# Antibody Fv variants against a bacterial HEPN domain-containing protein

Target, a bacterial HEPN domain-containing protein: MNKTASIEWLTIAYHDLKSAQILFEANHFTDSIGNDLQQAIEKILKSIFAFKNKKIPKTHNLYELYILTEGLQLQENEINILDTATEYLKEDRYPNPNYILPPKKEIKGVMEFAEELFNIVCNMLGINKKEVIDN

Starting Fv, numbered sequentially along each chain: VH: QVQLVQSGAEVKKPGASVKVSCKGSGYTFANYNIHWVRQAPGQRLEWIGEIIPYTGKTYYNQKFKGRVTLTVDISASTAYMELSSLRSEDTAVYYCARFKQRTLRGDSLDVWGQGTLVTVSS VL: DVVMTQSPLSLPVTPGEPASISCRSSQSLLDFNGVLQLNWYLQKPGQSPQLLIYGASNRASGVPDRFSGSGSGTDFTLKISRVEAEDVGVYYCMQTLEKPYTFGQGTKVEIK

Predicted complex (target, then binder):
Amino acid sequence: MNKTASIEWLTIAYHDLKSAQILFEANHFTDSIGNDLQQAIEKILKSIFAFKNKKIPKTHNLYELYILTEGLQLQENEINILDTATEYLKEDRYPNPNYILPPKKEIKGVMEFAEELFNIVCNMLGINKKEVIDN
Amino acid sequence: QVQLVQSGAEVKKPGASVKVSCKGSGYTFANYNIHWVRQAPGQRLEWIGEIIPYTGKTYYNQKFKGRVTLTVDISASTAYMELSSLRSEDTAVYYCARFKQRTLRGDSLDVWGQGTLVTVSS
Amino acid sequence: DVVMTQSPLSLPVTPGEPASISCRSSQSLLDFNGVLQLNWYLQKPGQSPQLLIYGASNRASGVPDRFSGSGSGTDFTLKISRVEAEDVGVYYCMQTLEKPYTFGQGTKVEIK
């Protein structure tokens, strides 16, 4: 078990999560908030692999990361959030005038899930979240 | 629907023990901590302790330390509170509640069991 | 232990009128993230407590807009903009900053 490595991943996940919260409260553009939320969830899930000294999967697909974890159980609606958030991290080379930013209500739901997932994973790994948040 | 269902009322004599169960449904039981709170007649709510299902780690209010034991059975989605060396002042309604942690917005007991009356009388 | 003090302890109200409940803590409830760790609960007659407000000002899911919470540091207020008959019961504040978590004495809200 590698508690130190998992804390490193959870620390950078926390930074993304706090960034998303600040931007959300400022009514910032939801695509930017969504990008931070996808990154936060990805890093939270990767912390489980780091804790177990397993190779970190090189994917941004949150459902793929989830099914490769062991011991984490999510409900169907939470799994649907993973699919939604996966789409927030897209690289477009060209502007798309028909692109519709994620609705703010959807972003709020994903943000609430990401915050809960952070705490769930800390508890699962036996990590005191103050060790993550205090620096 | 998220729900916590507790075992039925108990009548005990001083010096005995009581074990109250709390079964969770409608959510992933292991993902949320269980807290226990009691309310003696005419008194305020009083926090007893918490248990983390993933690790079994417990935190107790020092007032109850040595008399209270919190446990979980994840496979049964059930938490237990055992209180020993009962006294008449332990007569109260005992609640379990789910602890929802929101690091950036605040923690809370968001779902409560229906309560279990424990009466201690000679 | 953090001492929580509510006032008033009894609050008779007329339906349709506003109500206000005060809660004070013996120390600041602001945590290291800048979050106020203060909850409000309602215990209706014969029922378990139910969460109304977390983080001093955030309404829990399903809680009507007529409930609002505010405060800072050690002084907190729950307001009901227009009291309804189903709002009767005992209101408790609770701090989640330091274990053991502690509750106020309760404020009994009754229709008069």

All structures and binding effects here are computed rather than measured, and may be mistaken.

## CDR-H1 and CDR-H2

Binding after Y to R at position H:32 is predicted to be greatly reduced (H: and L: mark the binder's heavy and light chains, and target residues have no prefix). H:Y32 hydrogen-bonds to E116. Arginine could in principle pair with that glutamate, but the variant cannot be placed reliably on the target. The starting design remains the incumbent.

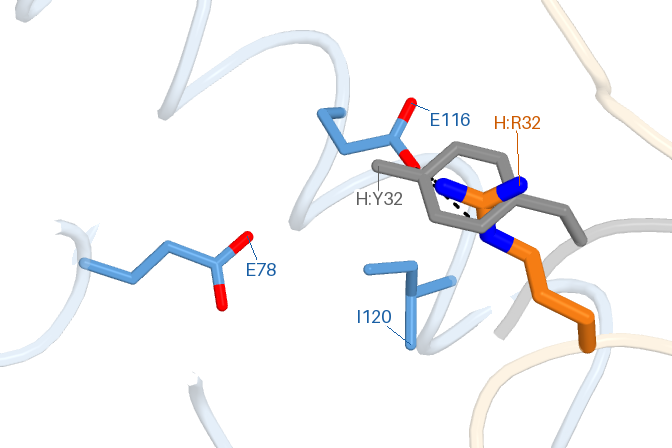
Y to R at H:32 near E78, E116 and I120, with the old side chain gray, the new one orange and target residues blue. Throughout, dashed lines are the polar contacts of just the one model drawn; the discussion ignores those that don't recur across predictions.

Taken on its own, Y to M at position H:54 strongly disfavors predicted binding. The tyrosine lies against N123 and M124, whereas the methionine variant yields no dependable complex. A flexible chain may be a poor stand-in for the flat ring.

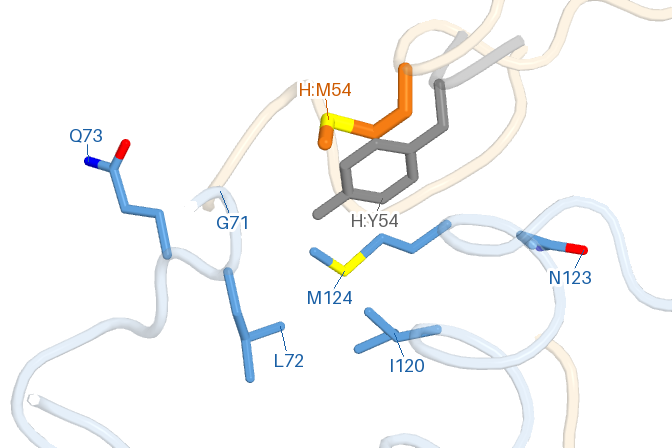
Y to M at H:54, with I120, N123 and M124.

With T to L at position H:28, the binder is expected to hold the target far more loosely. Threonine touches Q73 and hydrogen-bonds to Q75. Leucine's side chain cannot make that bond, but without a trustworthy structure the cause stays open.

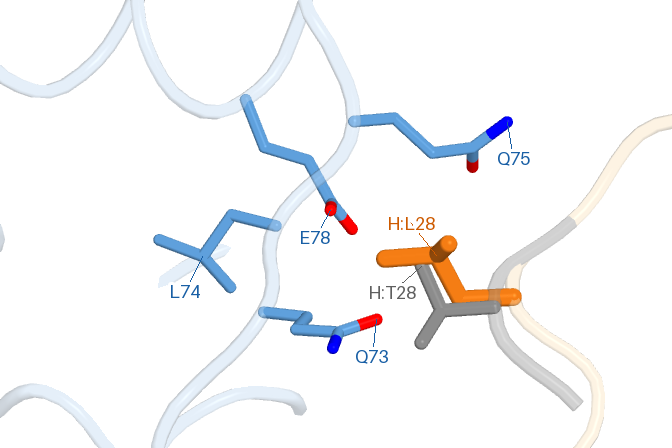
T to L at H:28, with Q73, L74 and Q75.

The variant with T to Q at position H:28 is predicted to bind much less strongly than the incumbent. Glutamine can form hydrogen bonds, yet no clear binding arrangement emerges, so polarity alone seems insufficient to replace threonine. The starting design stands.

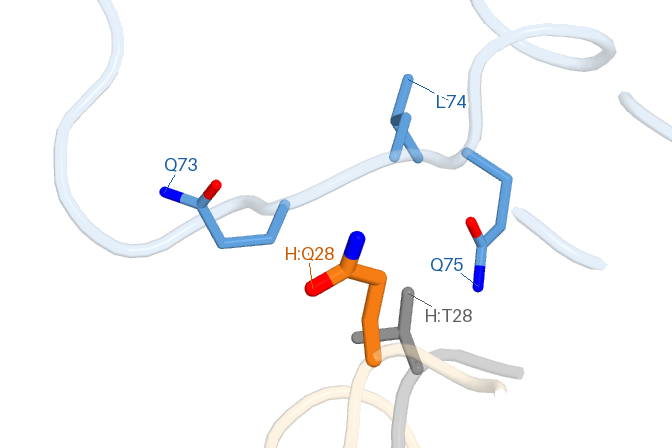
T to Q at H:28, with Q73, L74 and Q75.

## CDR-H3 and the light-chain loops

Predicted binding after R to L at position H:102 is greatly improved. Arginine only grazes E115 and N119, while leucine settles against E112, E115 and E116. These helix residues are acidic, but their methylene groups probably offer a surface that suits a compact nonpolar side chain. This variant becomes the incumbent.

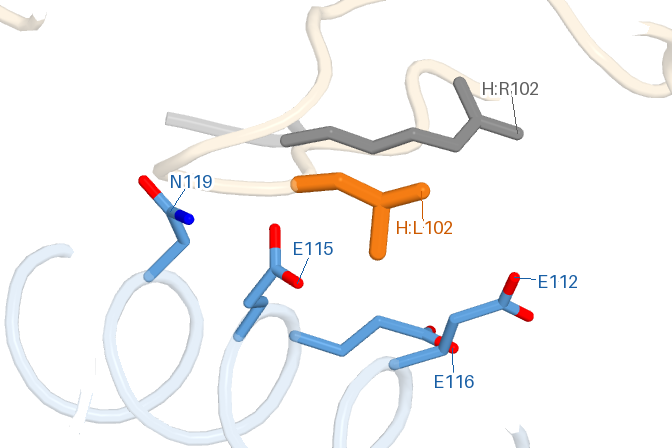
R to L at H:102, with E112, E115, E116 and N119.

By itself, F to R at position L:32 appears neutral for computed binding. Phenylalanine rests on K130 and I133. Arginine keeps K130 and exchanges the I133 contact for a salt bridge to D134, while H:R105 shifts its salt bridge from E112 to E115. These trades may cancel, and phenylalanine stays.

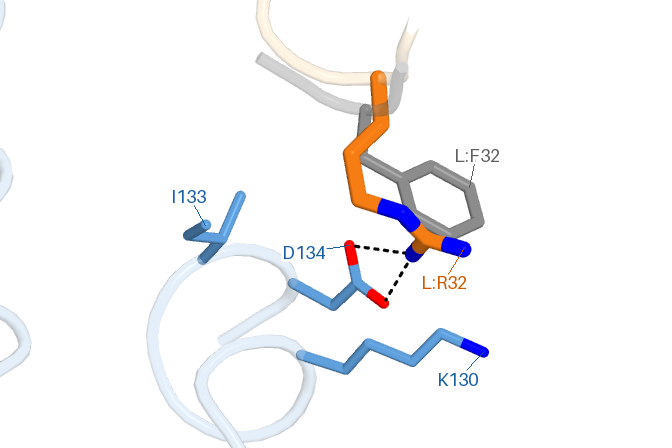
F to R at L:32, with K130, I133 and D134.

With T to V at position L:96, the binder is expected to bind about as before. Neither residue makes lasting contact with the target from this CDR-L3 position. H:T103 loses its backbone hydrogen bond to E115 at no evident cost. The substitution is not kept.

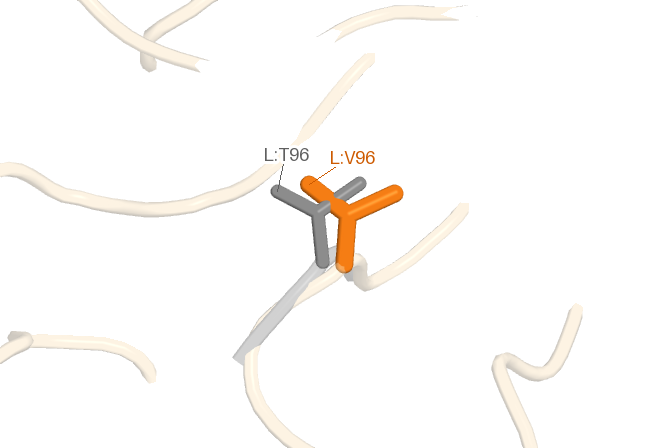
T to V at L:96, with no target residue near enough to draw.

## Across the heavy-chain loops

The variant with Y to F at position H:54 is predicted to bind less strongly than the incumbent. Tyrosine contacts M124 in this background, and phenylalanine contacts both N123 and M124. Elsewhere, H:R105 loses its E112 salt bridge and its backbone hydrogen bond to E115. Together with the methionine result, this suggests that both ring and hydroxyl matter, although no direct partner for the hydroxyl is evident.

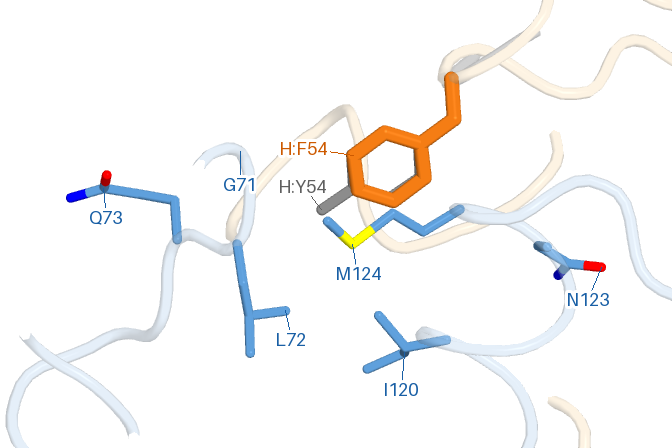
Y to F at H:54, with Q73, N123 and M124.

Modelled binding after T to F at position H:28 is essentially unchanged. Threonine's hydrogen bonds to Q75 and the Q73 backbone give way to a ring lying across Q73, L74 and Q75, and H:R105 gains a salt bridge to E115. Broader contact with this loop may offset the lost bonds. The incumbent keeps threonine.

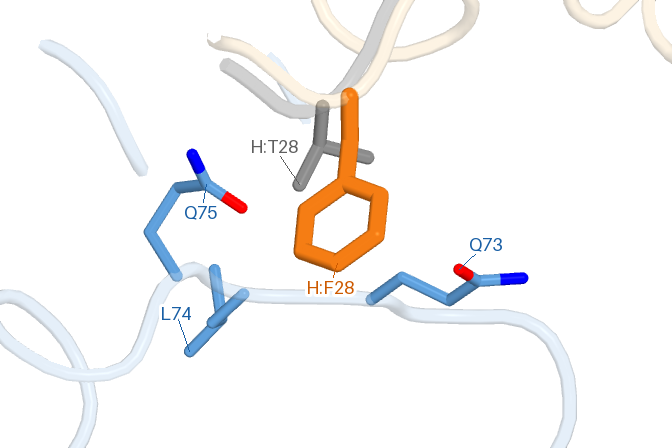
T to F at H:28, with Q73, L74 and Q75.

Taken alone, T to V at position H:103 favors predicted binding. Threonine touches F118, hydrogen-bonds to N119 and bonds to E115 through its backbone. Valine, similar in shape but with a methyl in place of the hydroxyl, sits against E115 and F118 without those bonds. Nonpolar contact seems to be worth more here, and H:V103 joins H:L102 in the incumbent.

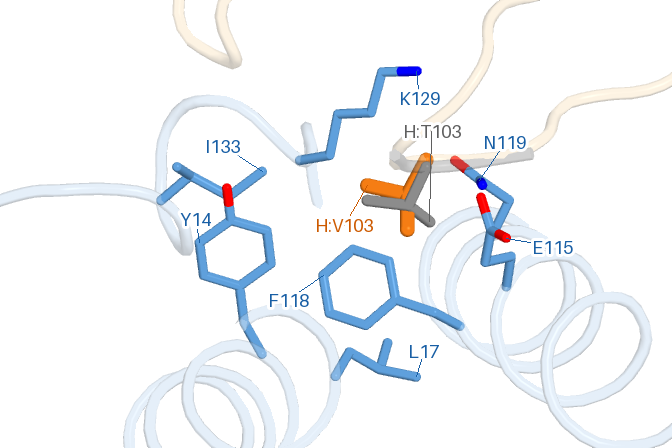
T to V at H:103, with Y14, E115, F118 and N119.

Once Y to R at position H:27 is made, the binder is computed to bind much as before. Tyrosine just brushes Q75, and arginine just brushes Q73 and L74. H:T28 trades its hydrogen bonds for contact with L74 and Q75, while E116 gains packing from H:Y32 and loses its salt bridge to H:K100. The incumbent is retained.

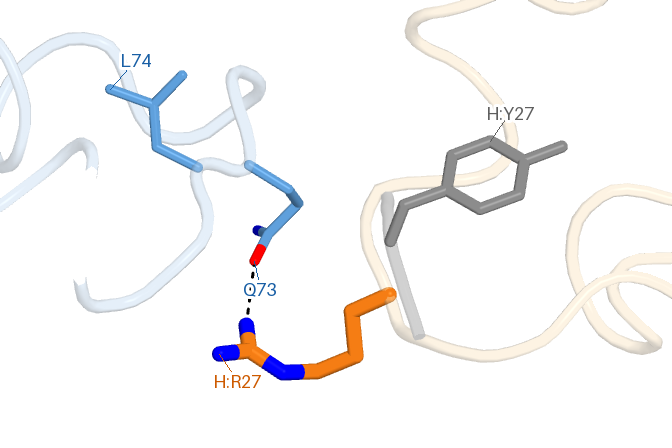
Y to R at H:27, with Q73 and L74 and the old binder overlaid on the new pose.

The variant with Y to H at position H:27 is predicted to bind about as strongly as the incumbent. Histidine, like tyrosine, scarcely reaches Q75, and H:Y32 again gains contact with E116. The position seems too peripheral for either substitution to matter, and tyrosine stays.

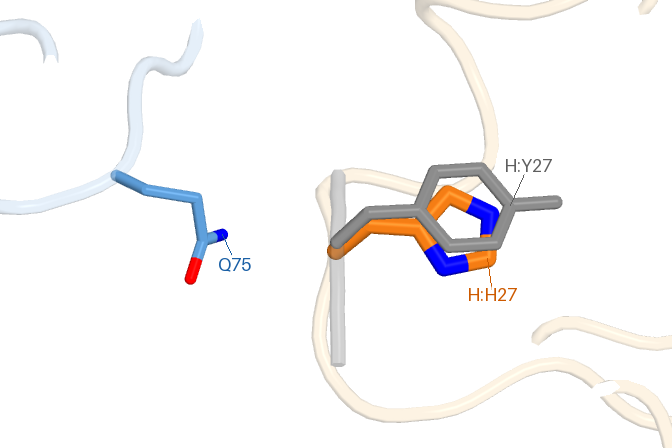
Y to H at H:27, with Q75.

## CDR-L1 and CDR-H1

Predicted binding after Q to P at position L:37 is improved. Neither residue holds a steady contact with the target. H:V103 gains contact with Y14 as H:L104 and L:N33 lose theirs, and H:K100 loses its E116 salt bridge. Proline may act indirectly by restricting the CDR-L1 backbone, but the contacts do not explain the gain. L:P37 is carried forward.

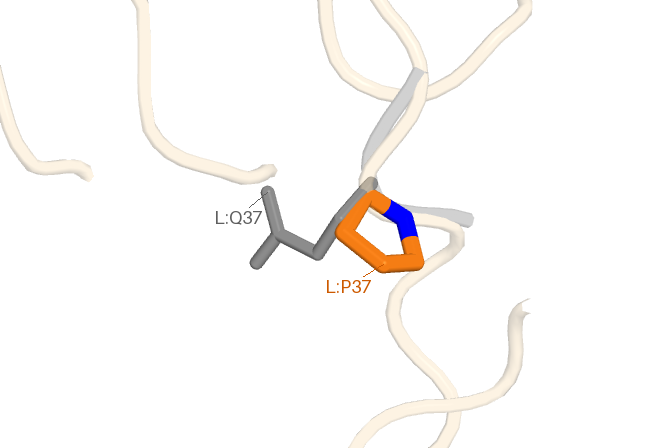
Q to P at L:37, with no target residue near enough to draw.

On its own, N to D at position H:33 disfavors computed binding. Asparagine hardly meets N123, whereas aspartate hydrogen-bonds to it, and H:K100 and H:L104 regain their links to E116 and Y14. Added contacts do not account for a loss, though stripping water from the new charge may cost more than they return. Asparagine is retained.

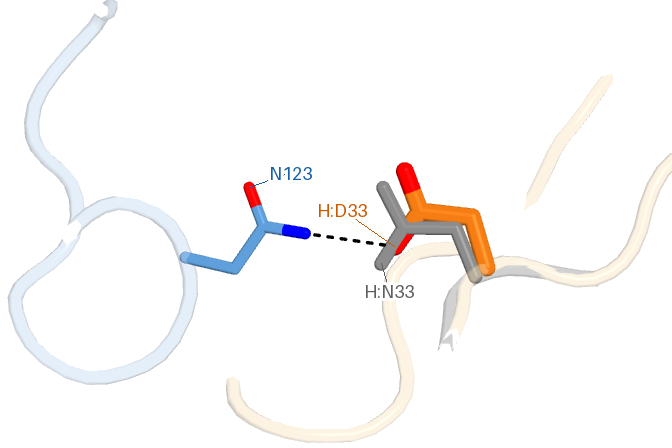
N to D at H:33, with N123.

## CDR-H3 and CDR-H1

With R to Y at position H:105, the binder is expected to bind about as before. Arginine's salt bridges to E112 and E115 give way to packing against Q21 and E115 and a hydrogen bond to E25. The backbone bond to E115 persists. The two sets of contacts appear comparable, and arginine stays.

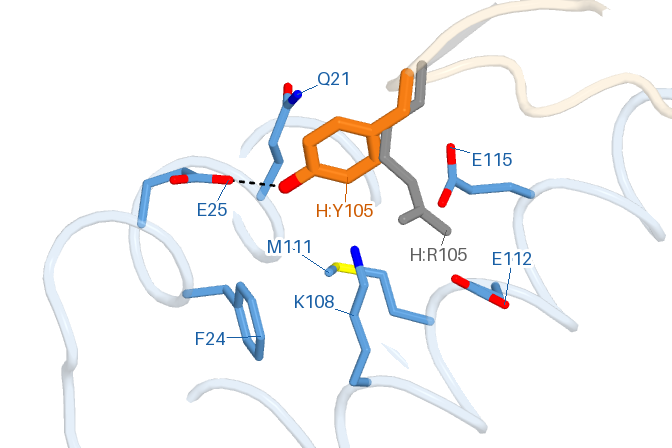
R to Y at H:105, with Q21, E25, E112 and E115.

The variant with V to Q at position H:103 is predicted to bind far less strongly than the incumbent. Valine nestles among Y14, E115 and F118, while the glutamine variant has no reliable placement. A longer, polar side chain probably fits this partly aromatic site poorly, consistent with valine's advantage over threonine.

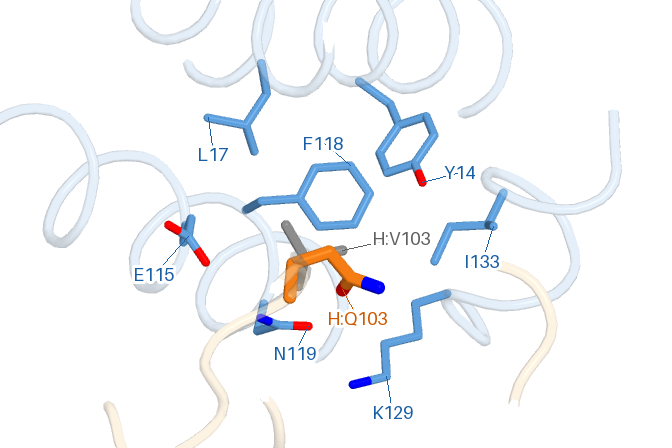
V to Q at H:103, with Y14, E115 and F118.

Modelled binding after T to L at position H:28, now made on the current incumbent, is about unchanged. Leucine gives up the Q75 hydrogen bond and spreads across Q73, L74 and Q75, much as phenylalanine does. The same substitution is very costly in the starting design, so a firmer hold elsewhere may make this position more forgiving. Threonine is kept.

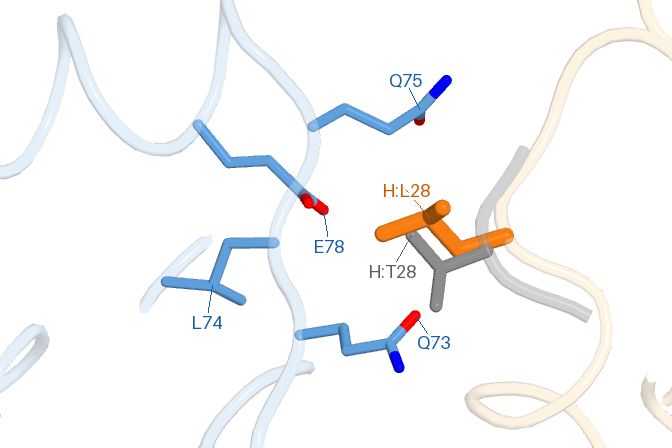
T to L at H:28, with Q73, L74, Q75 and E78.

## The whole interface

The best design carries R to L at H:102, T to V at H:103 and Q to P at L:37. It has a confidently modelled interface and is predicted to bind far better than the start.

Its sequence: VH: QVQLVQSGAEVKKPGASVKVSCKGSGYTFANYNIHWVRQAPGQRLEWIGEIIPYTGKTYYNQKFKGRVTLTVDISASTAYMELSSLRSEDTAVYYCARFKQLVLRGDSLDVWGQGTLVTVSS VL: DVVMTQSPLSLPVTPGEPASISCRSSQSLLDFNGVLPLNWYLQKPGQSPQLLIYGASNRASGVPDRFSGSGSGTDFTLKISRVEAEDVGVYYCMQTLEKPYTFGQGTKVEIK

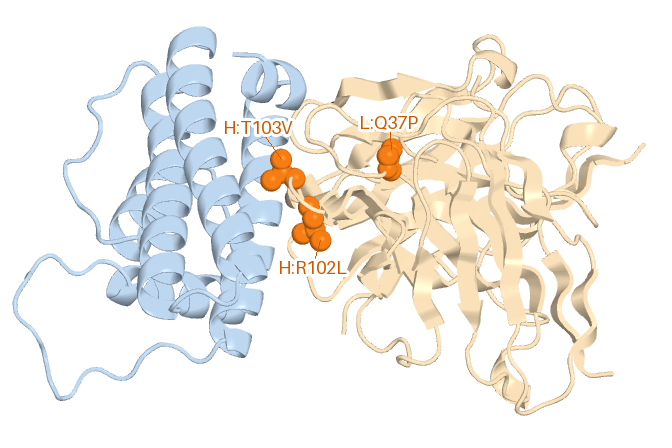
The final complex, with the target pale blue, the binder pale orange and side chains that differ from the start as orange spheres.

The predictions favor a nonpolar stretch of CDR-H3 against the target's helices: leucine at H:102 on E115 and E116, and a small, branched valine at H:103 beside Y14 and F118. H:L104 covers L17, K18 and Q21, and polar contacts join H:Q101 to N119 and N123, H:K100 to E112 and H:D107 to K129, although no variant tests those positions. H:105 accepts arginine or tyrosine, each keeping the backbone bond to E115.

Around this core, the predictions favor tyrosine at H:32 for its hydrogen bond to E116, tyrosine at H:54 against M124, and proline at L:37. H:27 and L:32 tolerate the substitutions tried. Threonine is the safest choice at H:28, where larger nonpolar residues are tolerated only in the improved backgrounds.

They disfavor glutamine at H:103, aspartate at H:33, methionine or phenylalanine at H:54, and arginine at H:32 or H:102, despite the nearby glutamates.